# Interface edits in a nanobody against a Kordiimonadales PEPxxWA-CTERM protein

A loop tryptophan, just ahead of a short helix, marks the site on the target, a PEPxxWA-CTERM sorting domain-containing protein from Kordiimonadales. The binder is a 124-residue nanobody. All structures and binding outcomes here are computed, and none is measured.

Target sequence: MKKLFGAILLAAGLTFPSQAAVNIVVDGSTEYYDFDGEQTGNDIPKNWFESKLLAAGYDNLVQGATLETTSAGTFHFYLLGAESAYRNSFSVNGGLLFQENLGQSNVAWQGWTNTWLGSFGVGAATALNGSIFQFDSVQGVKNIGLGAQEFGIYHVGGVNDLNGHTNLIFAFDDNGADVDDNHDDLVILAKFIAAVPEPATWLMMIMGFGLVGIAARRRERTSVSVA

Starting nanobody: QVQLQESGGGLVQTGGSLRLSCKASGRTFGIKLIAWSRQAPGKQREFVASIISRNDKTYYSGSVKGRFTVSRDNAKETVYLQMNDLKPEDSAVYYCAAFEPRDDDFPFDFADYWGRGTQVTVSS

Backbone model:
Amino acid sequence: MKKLFGAILLAAGLTFPSQAAVNIVVDGSTEYYDFDGEQTGNDIPKNWFESKLLAAGYDNLVQGATLETTSAGTFHFYLLGAESAYRNSFSVNGGLLFQENLGQSNVAWQGWTNTWLGSFGVGAATALNGSIFQFDSVQGVKNIGLGAQEFGIYHVGGVNDLNGHTNLIFAFDDNGADVDDNHDDLVILAKFIAAVPEPATWLMMIMGFGLVGIAARRRERTSVSVA
Amino acid sequence: QVQLQESGGGLVQTGGSLRLSCKASGRTFGIKLIAWSRQAPGKQREFVASIISRNDKTYYSGSVKGRFTVSRDNAKETVYLQMNDLKPEDSAVYYCAAFEPRDDDFPFDFADYWGRGTQVTVSS
């Protein structure tokens, strides 16, 4: 069903909607760090996270930036890791997605995970509210949203490649002594998947997803199959 | 599958040098990153240096930058770690690791391959 729909769009010469993406929106307060071959920050990751981040091409950090989407779609959030003595959390639209427990994750970098935390739907192309995504620390800085220096965004490409992202890494600085340290205290992958056009497309996607889901069922375990 | 074998470890005095080798064999085509790590007794494993397969770009931890150099010889499928100006704090088992993406649509999900390690001991 999806293949047929995609083939119909291509064969009919229909234009696809503008490429779905997340753009990084900057202003005069935005700070940039290029980690290309330089690991000189006073909070450089001491474990594996940075090697994999850099190997995937995420060696540019932006602080004080906000985000906008170019279409409707869904963010999916994944825990990548944490390195902090504080109990830090990540929330979306006021709903807690992840909270560190005191202890293990707070004193050394936890290994690379990829634990799905949840999702958030965006109904149209829009600038994202500065409070929609928030980091928080029980012992550190509070209610850190988009646009704050403690809310870092790693991205691929060069420092000027601010547009067209489908994966961004949100990285928290929970406030050591200053706000200009590297961001690795709590690290989240945000993956944006564009909504497909309605109405026939929605119906075909529901039937295609539903047919896969019929084979798998509505059982979940984040979310284990539903048949 | 990918197998990694480290060599070149040993005993060296403070200020001395060693060159570690990591030979890769098997299906190495999909490897995007090769890295060196180390682990001292009672401490967590830590990143040392890495090299990106597509462009030979290198990265170093702050504790080794300026003293260690990672390089690659593709013809021999070998990555090297040149360690200069060694200090007692550099004493550890050094591991070579290689990383291959499992899924192009989720670029942070790597399959990882590890060598058995080689001991480096730096005496006062």

Numbering is sequential along each chain, with no antibody scheme. Each trial edits the working design, the best nanobody so far.

## Trial 1: I52K, F99W, D112E

Grafting these edits onto the starting nanobody improves its predicted grip. In CDR2, I52 rests against target L54 and A55, whereas lysine hydrogen-bonds to the L54 backbone and pairs with target D59. In CDR3, W99 adds target S51 to its contacts with W48 and K52, and E112 makes a salt bridge to target K52 that the shorter aspartate lacks. The charge pairs plausibly help, though no edit is isolated. All three are carried forward.

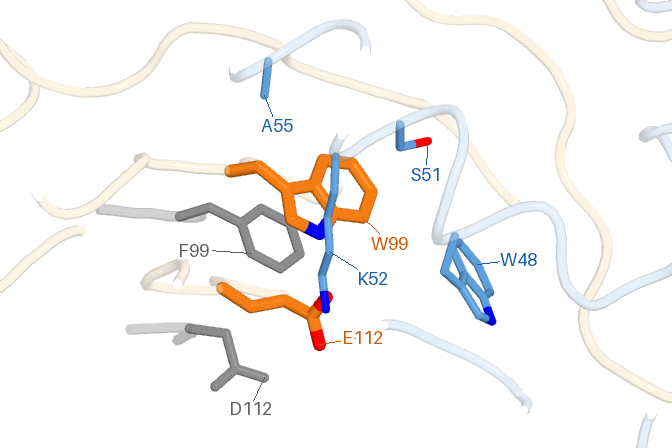
F99W and D112E beside target W48, S51 and K52, with old side chains gray, new ones orange and target residues blue. Throughout, dashed lines are the polar contacts of just the one model drawn; the text follows the consensus of the predictions, so the two can differ.

## Trial 2: S50Q, F108Y, F110L

For this variant, predicted affinity falls far below the working design's. Beforehand, binder S50 grazes target L54, F108 meets target Y58, and F110 covers target K52, A55 and A56. The variant cannot be placed reliably, so the cause is unclear.

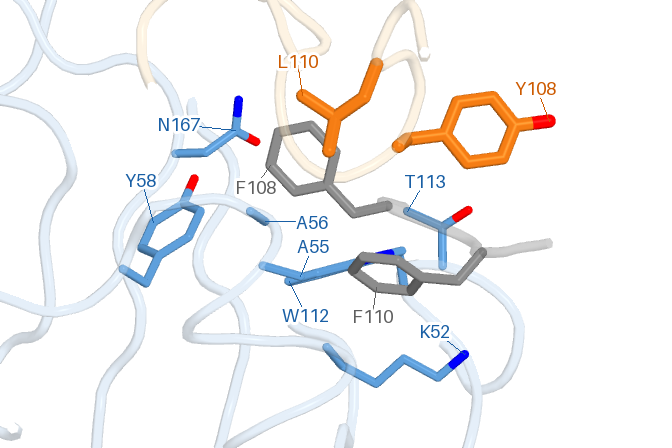
F108Y and F110L near target K52, A55, A56 and Y58.

## Trial 3: Y59K, F106G, F110Y

This set is a large loss for predicted binding. It removes the binder rings that lie against target F35, D36 and L54 (Y59) and target Y78 and L189 (F106). Lost nonpolar packing is a likely cause, but there is no dependable pose to check.

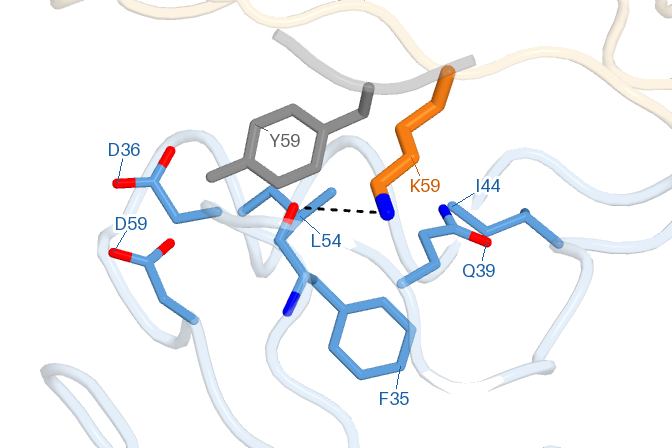
Y59K near target F35, D36 and L54.

## Trial 4: K52M, F106R, F110V

In silico, affinity declines sharply. Methionine cannot keep the salt bridge to target D59, arginine puts a charge where a ring meets target Y78 and L189, and valine offers the helix less surface. These are inferences, since the new arrangement is uncertain.

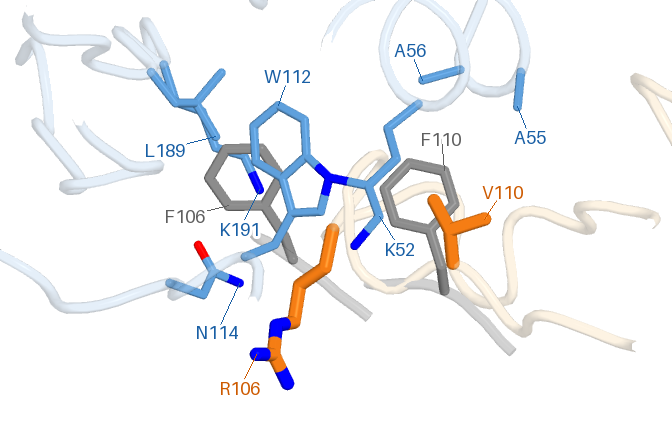
F106R and F110V near target K52, A55, N114 and L189.

## Trial 5: K32I, R54E, K57R

As a result of these edits, much predicted affinity is lost. In the working design, K32 touches target A55, K57 touches target D36, and R54 has no stable partner. Target D36 and D59 might repel the new glutamate, but no trustworthy pose shows this.

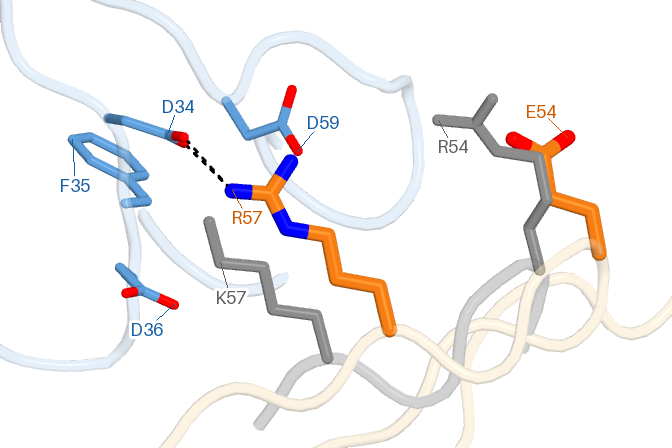
K57R and R54E near target D34, D36 and D59.

## Trial 6: K52P, F106N, P107V

Adding these edits to the working design loosens its modelled grip. Binder P52 touches target A55 but lacks lysine's bonds to target L54 and D59. In CDR3, N106 gives up target Y78 and L189 and only brushes N114, while V107 finds no lasting contact. The nanobody also moves, so the loss may have several sources.

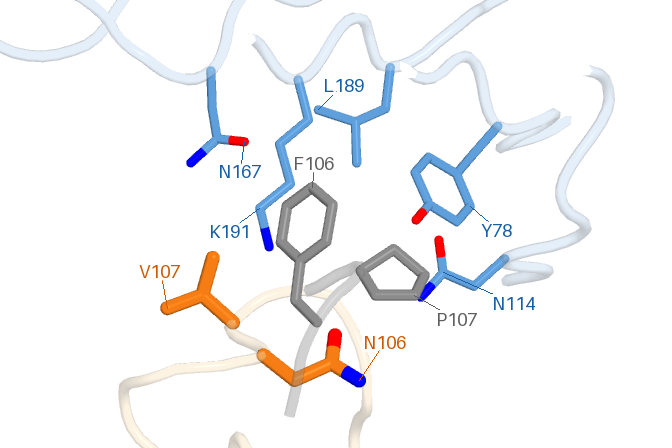
F106N and P107V near target Y78, N114 and L189.

## Trial 7: S50T, K57Y, Y59H

For this CDR2 variant, computed affinity falls steeply. Binder K57 and Y59 both lie against target D36 beforehand, and the smaller histidine may cover target F35 and L54 less well than tyrosine. The new contacts cannot be assigned with confidence.

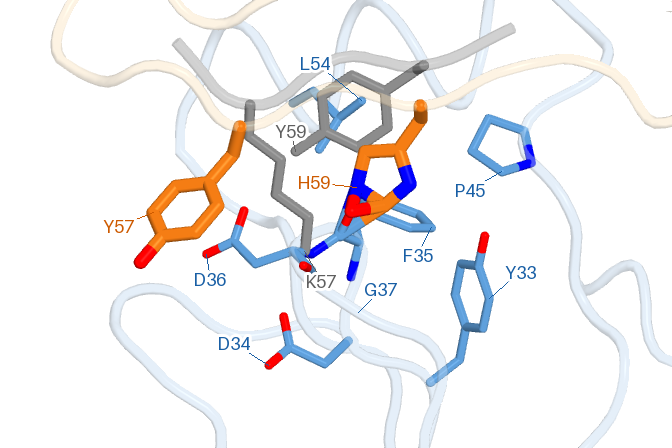
Y59H and K57Y near target F35, D36 and L54.

## Trial 8: W99F, F108N, F110I

This set is a gain for predicted binding. Binder F99, the starting residue, retains target W48 and S51. N108 trades target Y58 for L80 and still hydrogen-bonds to target N114, while I110 keeps target K52 but releases A55 and A56. Binder P107 now settles on target L189. Smaller side chains may seat CDR3 better, although the contacts do not clearly explain the gain. All three edits join the working design.

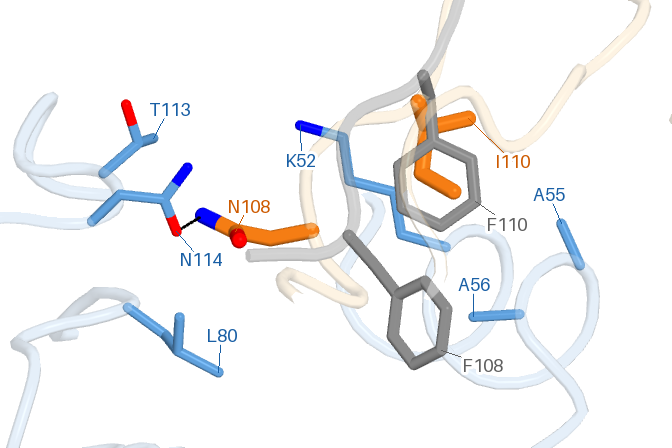
F108N and F110I near target K52, L80 and N114, with the old binder laid onto the new pose.

## Trial 9: K52T, T58W, F106T

In silico, affinity drops far below the working design's. Binder T52 loses the bonds to target L54 and D59, and T106 merely grazes target N167 where phenylalanine lies against Y78, N114, L189 and K191. In the shifted pose, a backbone hydrogen bond between binder W58 and target G37 apparently cannot compensate.

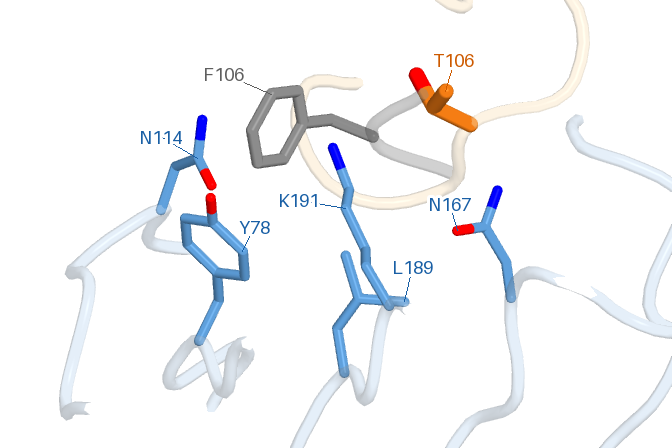
F106T near target Y78, N167 and L189.

## Trial 10: L33E, F99Y, I110K

These edits cost a great deal of predicted affinity. Before them, L33 in CDR1 sits on target S51, L54 and A55, F99 on target W48 and S51, and I110 on target K52. No reliable complex emerges, but glutamate on a largely nonpolar helix face and lysine beside another lysine are both plausible penalties.

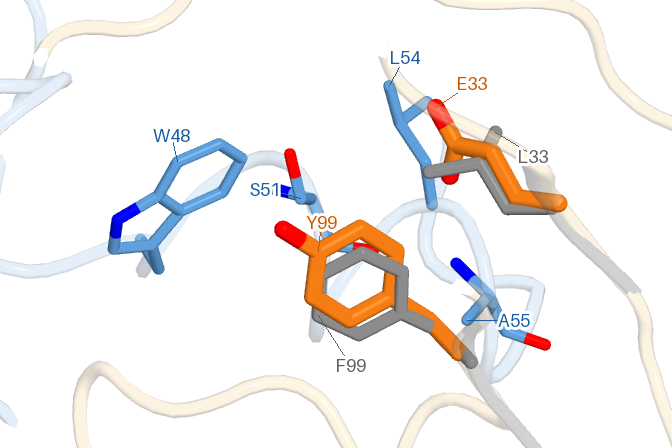
F99Y and L33E near target W48, S51, L54 and A55, with the variant laid onto the earlier design's pose.

## Trial 11: K52I, N108F, I110F

Restoring these starting residues weakens the predicted grip. Binder I52 returns to target L54 and A55 without the D59 salt bridge, and F110 stays on target K52. As the pose shifts, binder F108 exchanges the hydrogen bond to target N114 for a mostly hydrophobic pocket of target F49, K52, L53, L80 and I169. The lost polar bonds or the added bulk at 110 may outweigh that packing.

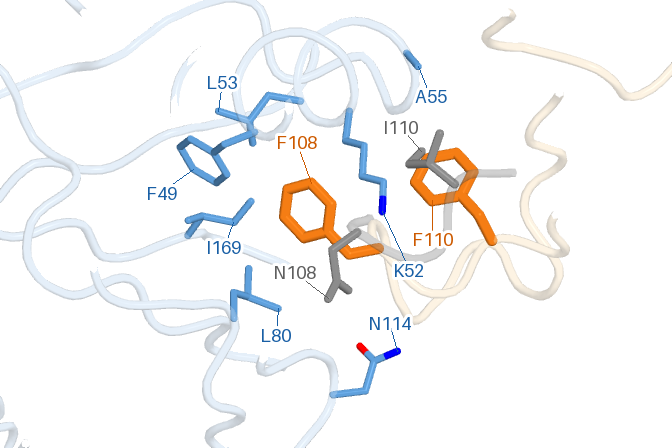
N108F and I110F near target F49, K52, L53, L80 and I169.

## Trial 12: L33G, A35P, F106Y

For this variant, expected affinity falls sharply. Glycine removes the leucine lying on the target helix, proline may distort the binder backbone near target W48, and tyrosine adds a hydroxyl to the ring beside target Y78 and L189. With the pose unresolved, each remains only a possible cause.

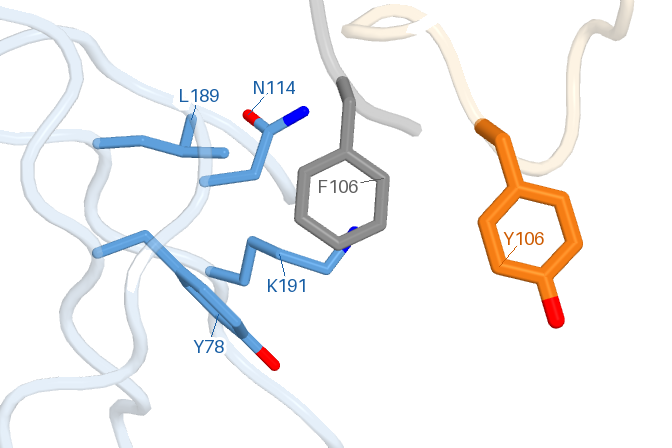
F106Y near target Y78, N114, L189 and K191, with the variant laid onto the earlier design's pose.

## Trial 13: K57F, D105S, F106N

This combination is a large loss for modelled binding. Binder S105 loses aspartate's salt bridge to target K191 and the backbone hydrogen bonds to N167 and K191. N106 only skims target K191, leaving Y78 and L189. The nanobody repositions, and new contacts from F57 to target D36 and G37 seem not to offset the loosened CDR3.

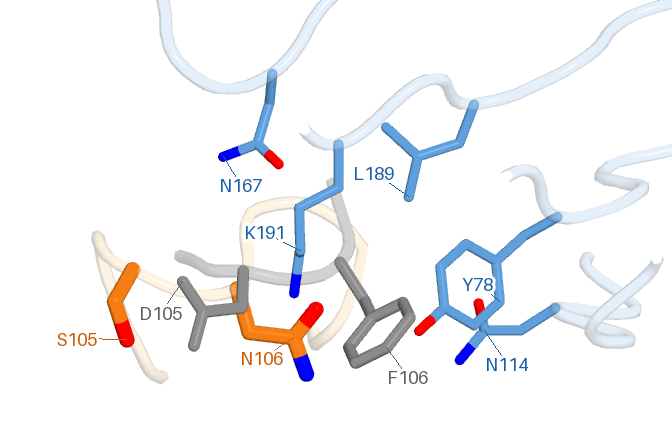
F106N and D105S near target Y78, N167, L189 and K191.

## Trial 14: K52W, R54Y, D105E

In silico, affinity declines steeply. The CDR2 edits remove positive charge near target D59, and E105 lengthens the side chain paired with target K191. Disrupted charge pairing is a reasonable inference, though the variant's placement is too uncertain to confirm it.

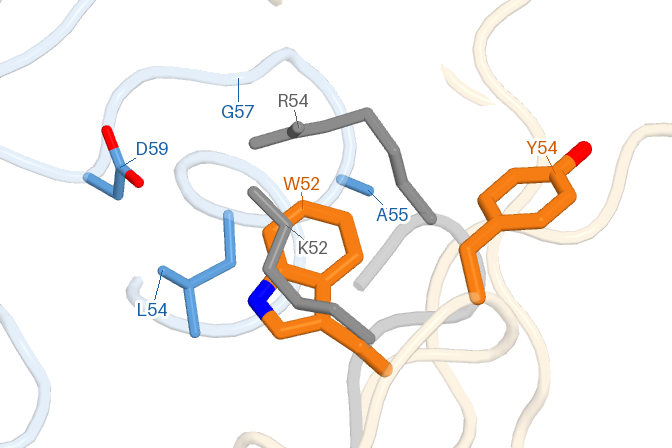
K52W and R54Y near target L54, A55 and D59.

## Trial 15: K32R, N108L, A111R

As a result of these edits, predicted affinity is gained. Binder L108 gives up the hydrogen bond to target N114 and enters the pocket of target F49, K52, L53, L80 and I169. R32 keeps lysine's contact with target A55, and R111 has no consistent partner. Elsewhere, binder R45, S50 and Y59 gain contacts with target I44, Q39 and G37, respectively.

Leucine is the likeliest contributor but is not tested alone. Phenylalanine reaches the same pocket in trial 11, so occupying it appears insufficient; here binder K52 and I110 also remain in place. All three edits are kept.

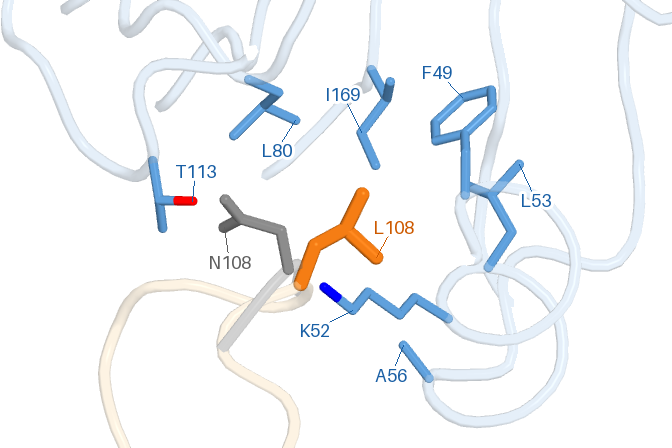
N108L among target F49, K52, L53, L80 and I169.

## Trial 16: T58A, D103S, I110F

Grafting these edits onto the working design greatly loosens its predicted grip. Binder A58 loses a faint touch on target G37, and position 103 has no regular partner before or after. F110 spreads from target K52 onto A55 and A56, yet binder R45 loses target I44, and S50 and Y59 lose target Q39. Those distant losses may explain the result, but which edit causes them is unclear.

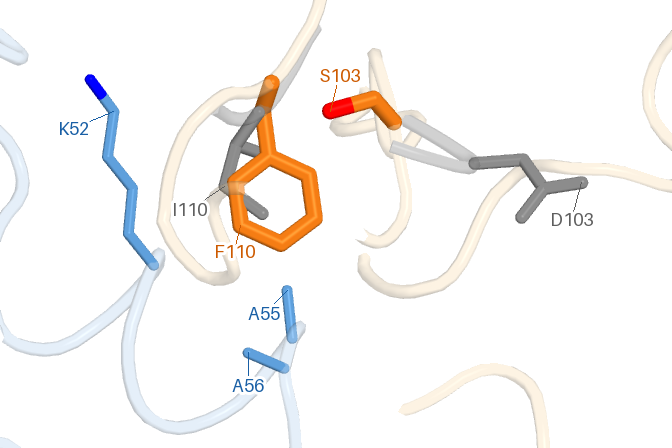
I110F and D103S, with target K52, A55 and A56.

## The resulting design

The trial 15 variant is the best overall, with far better predicted binding than the start. Its net edits are K32R, I52K, F108L, F110I, A111R and D112E.

Final nanobody: QVQLQESGGGLVQTGGSLRLSCKASGRTFGIRLIAWSRQAPGKQREFVASIKSRNDKTYYSGSVKGRFTVSRDNAKETVYLQMNDLKPEDSAVYYCAAFEPRDDDFPLDIREYWGRGTQVTVSS

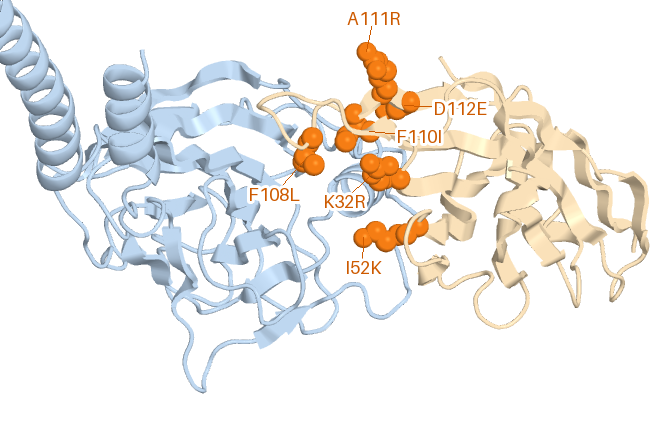
The whole final complex, with the target pale blue, the binder pale orange and side chains that differ from the start as orange spheres.

## What the predictions favor

The predictions favor a nonpolar core flanked by charge pairs, although every preference is inferred from grouped edits. Binder L33 and I110 lie along the target helix, while F99 and framework S37 and W114 meet target W48. In CDR3, the favored residues are phenylalanine at 106, against target Y78 and L189, and leucine at 108, in the pocket around target L53 and L80. Binder Y59 supplies a ring for the target loop from F35 to Q39.

Around this core, the models favor lysine at binder 52 for target D59, glutamate at 112 for target K52, and aspartate at 105 beside target K191.

They disfavor every set that replaces binder L33, K52, Y59, D105 or F106, even where the swap is conservative, and both sets that return I110 to phenylalanine. Extra local packing does not by itself raise predicted affinity when contacts elsewhere are lost.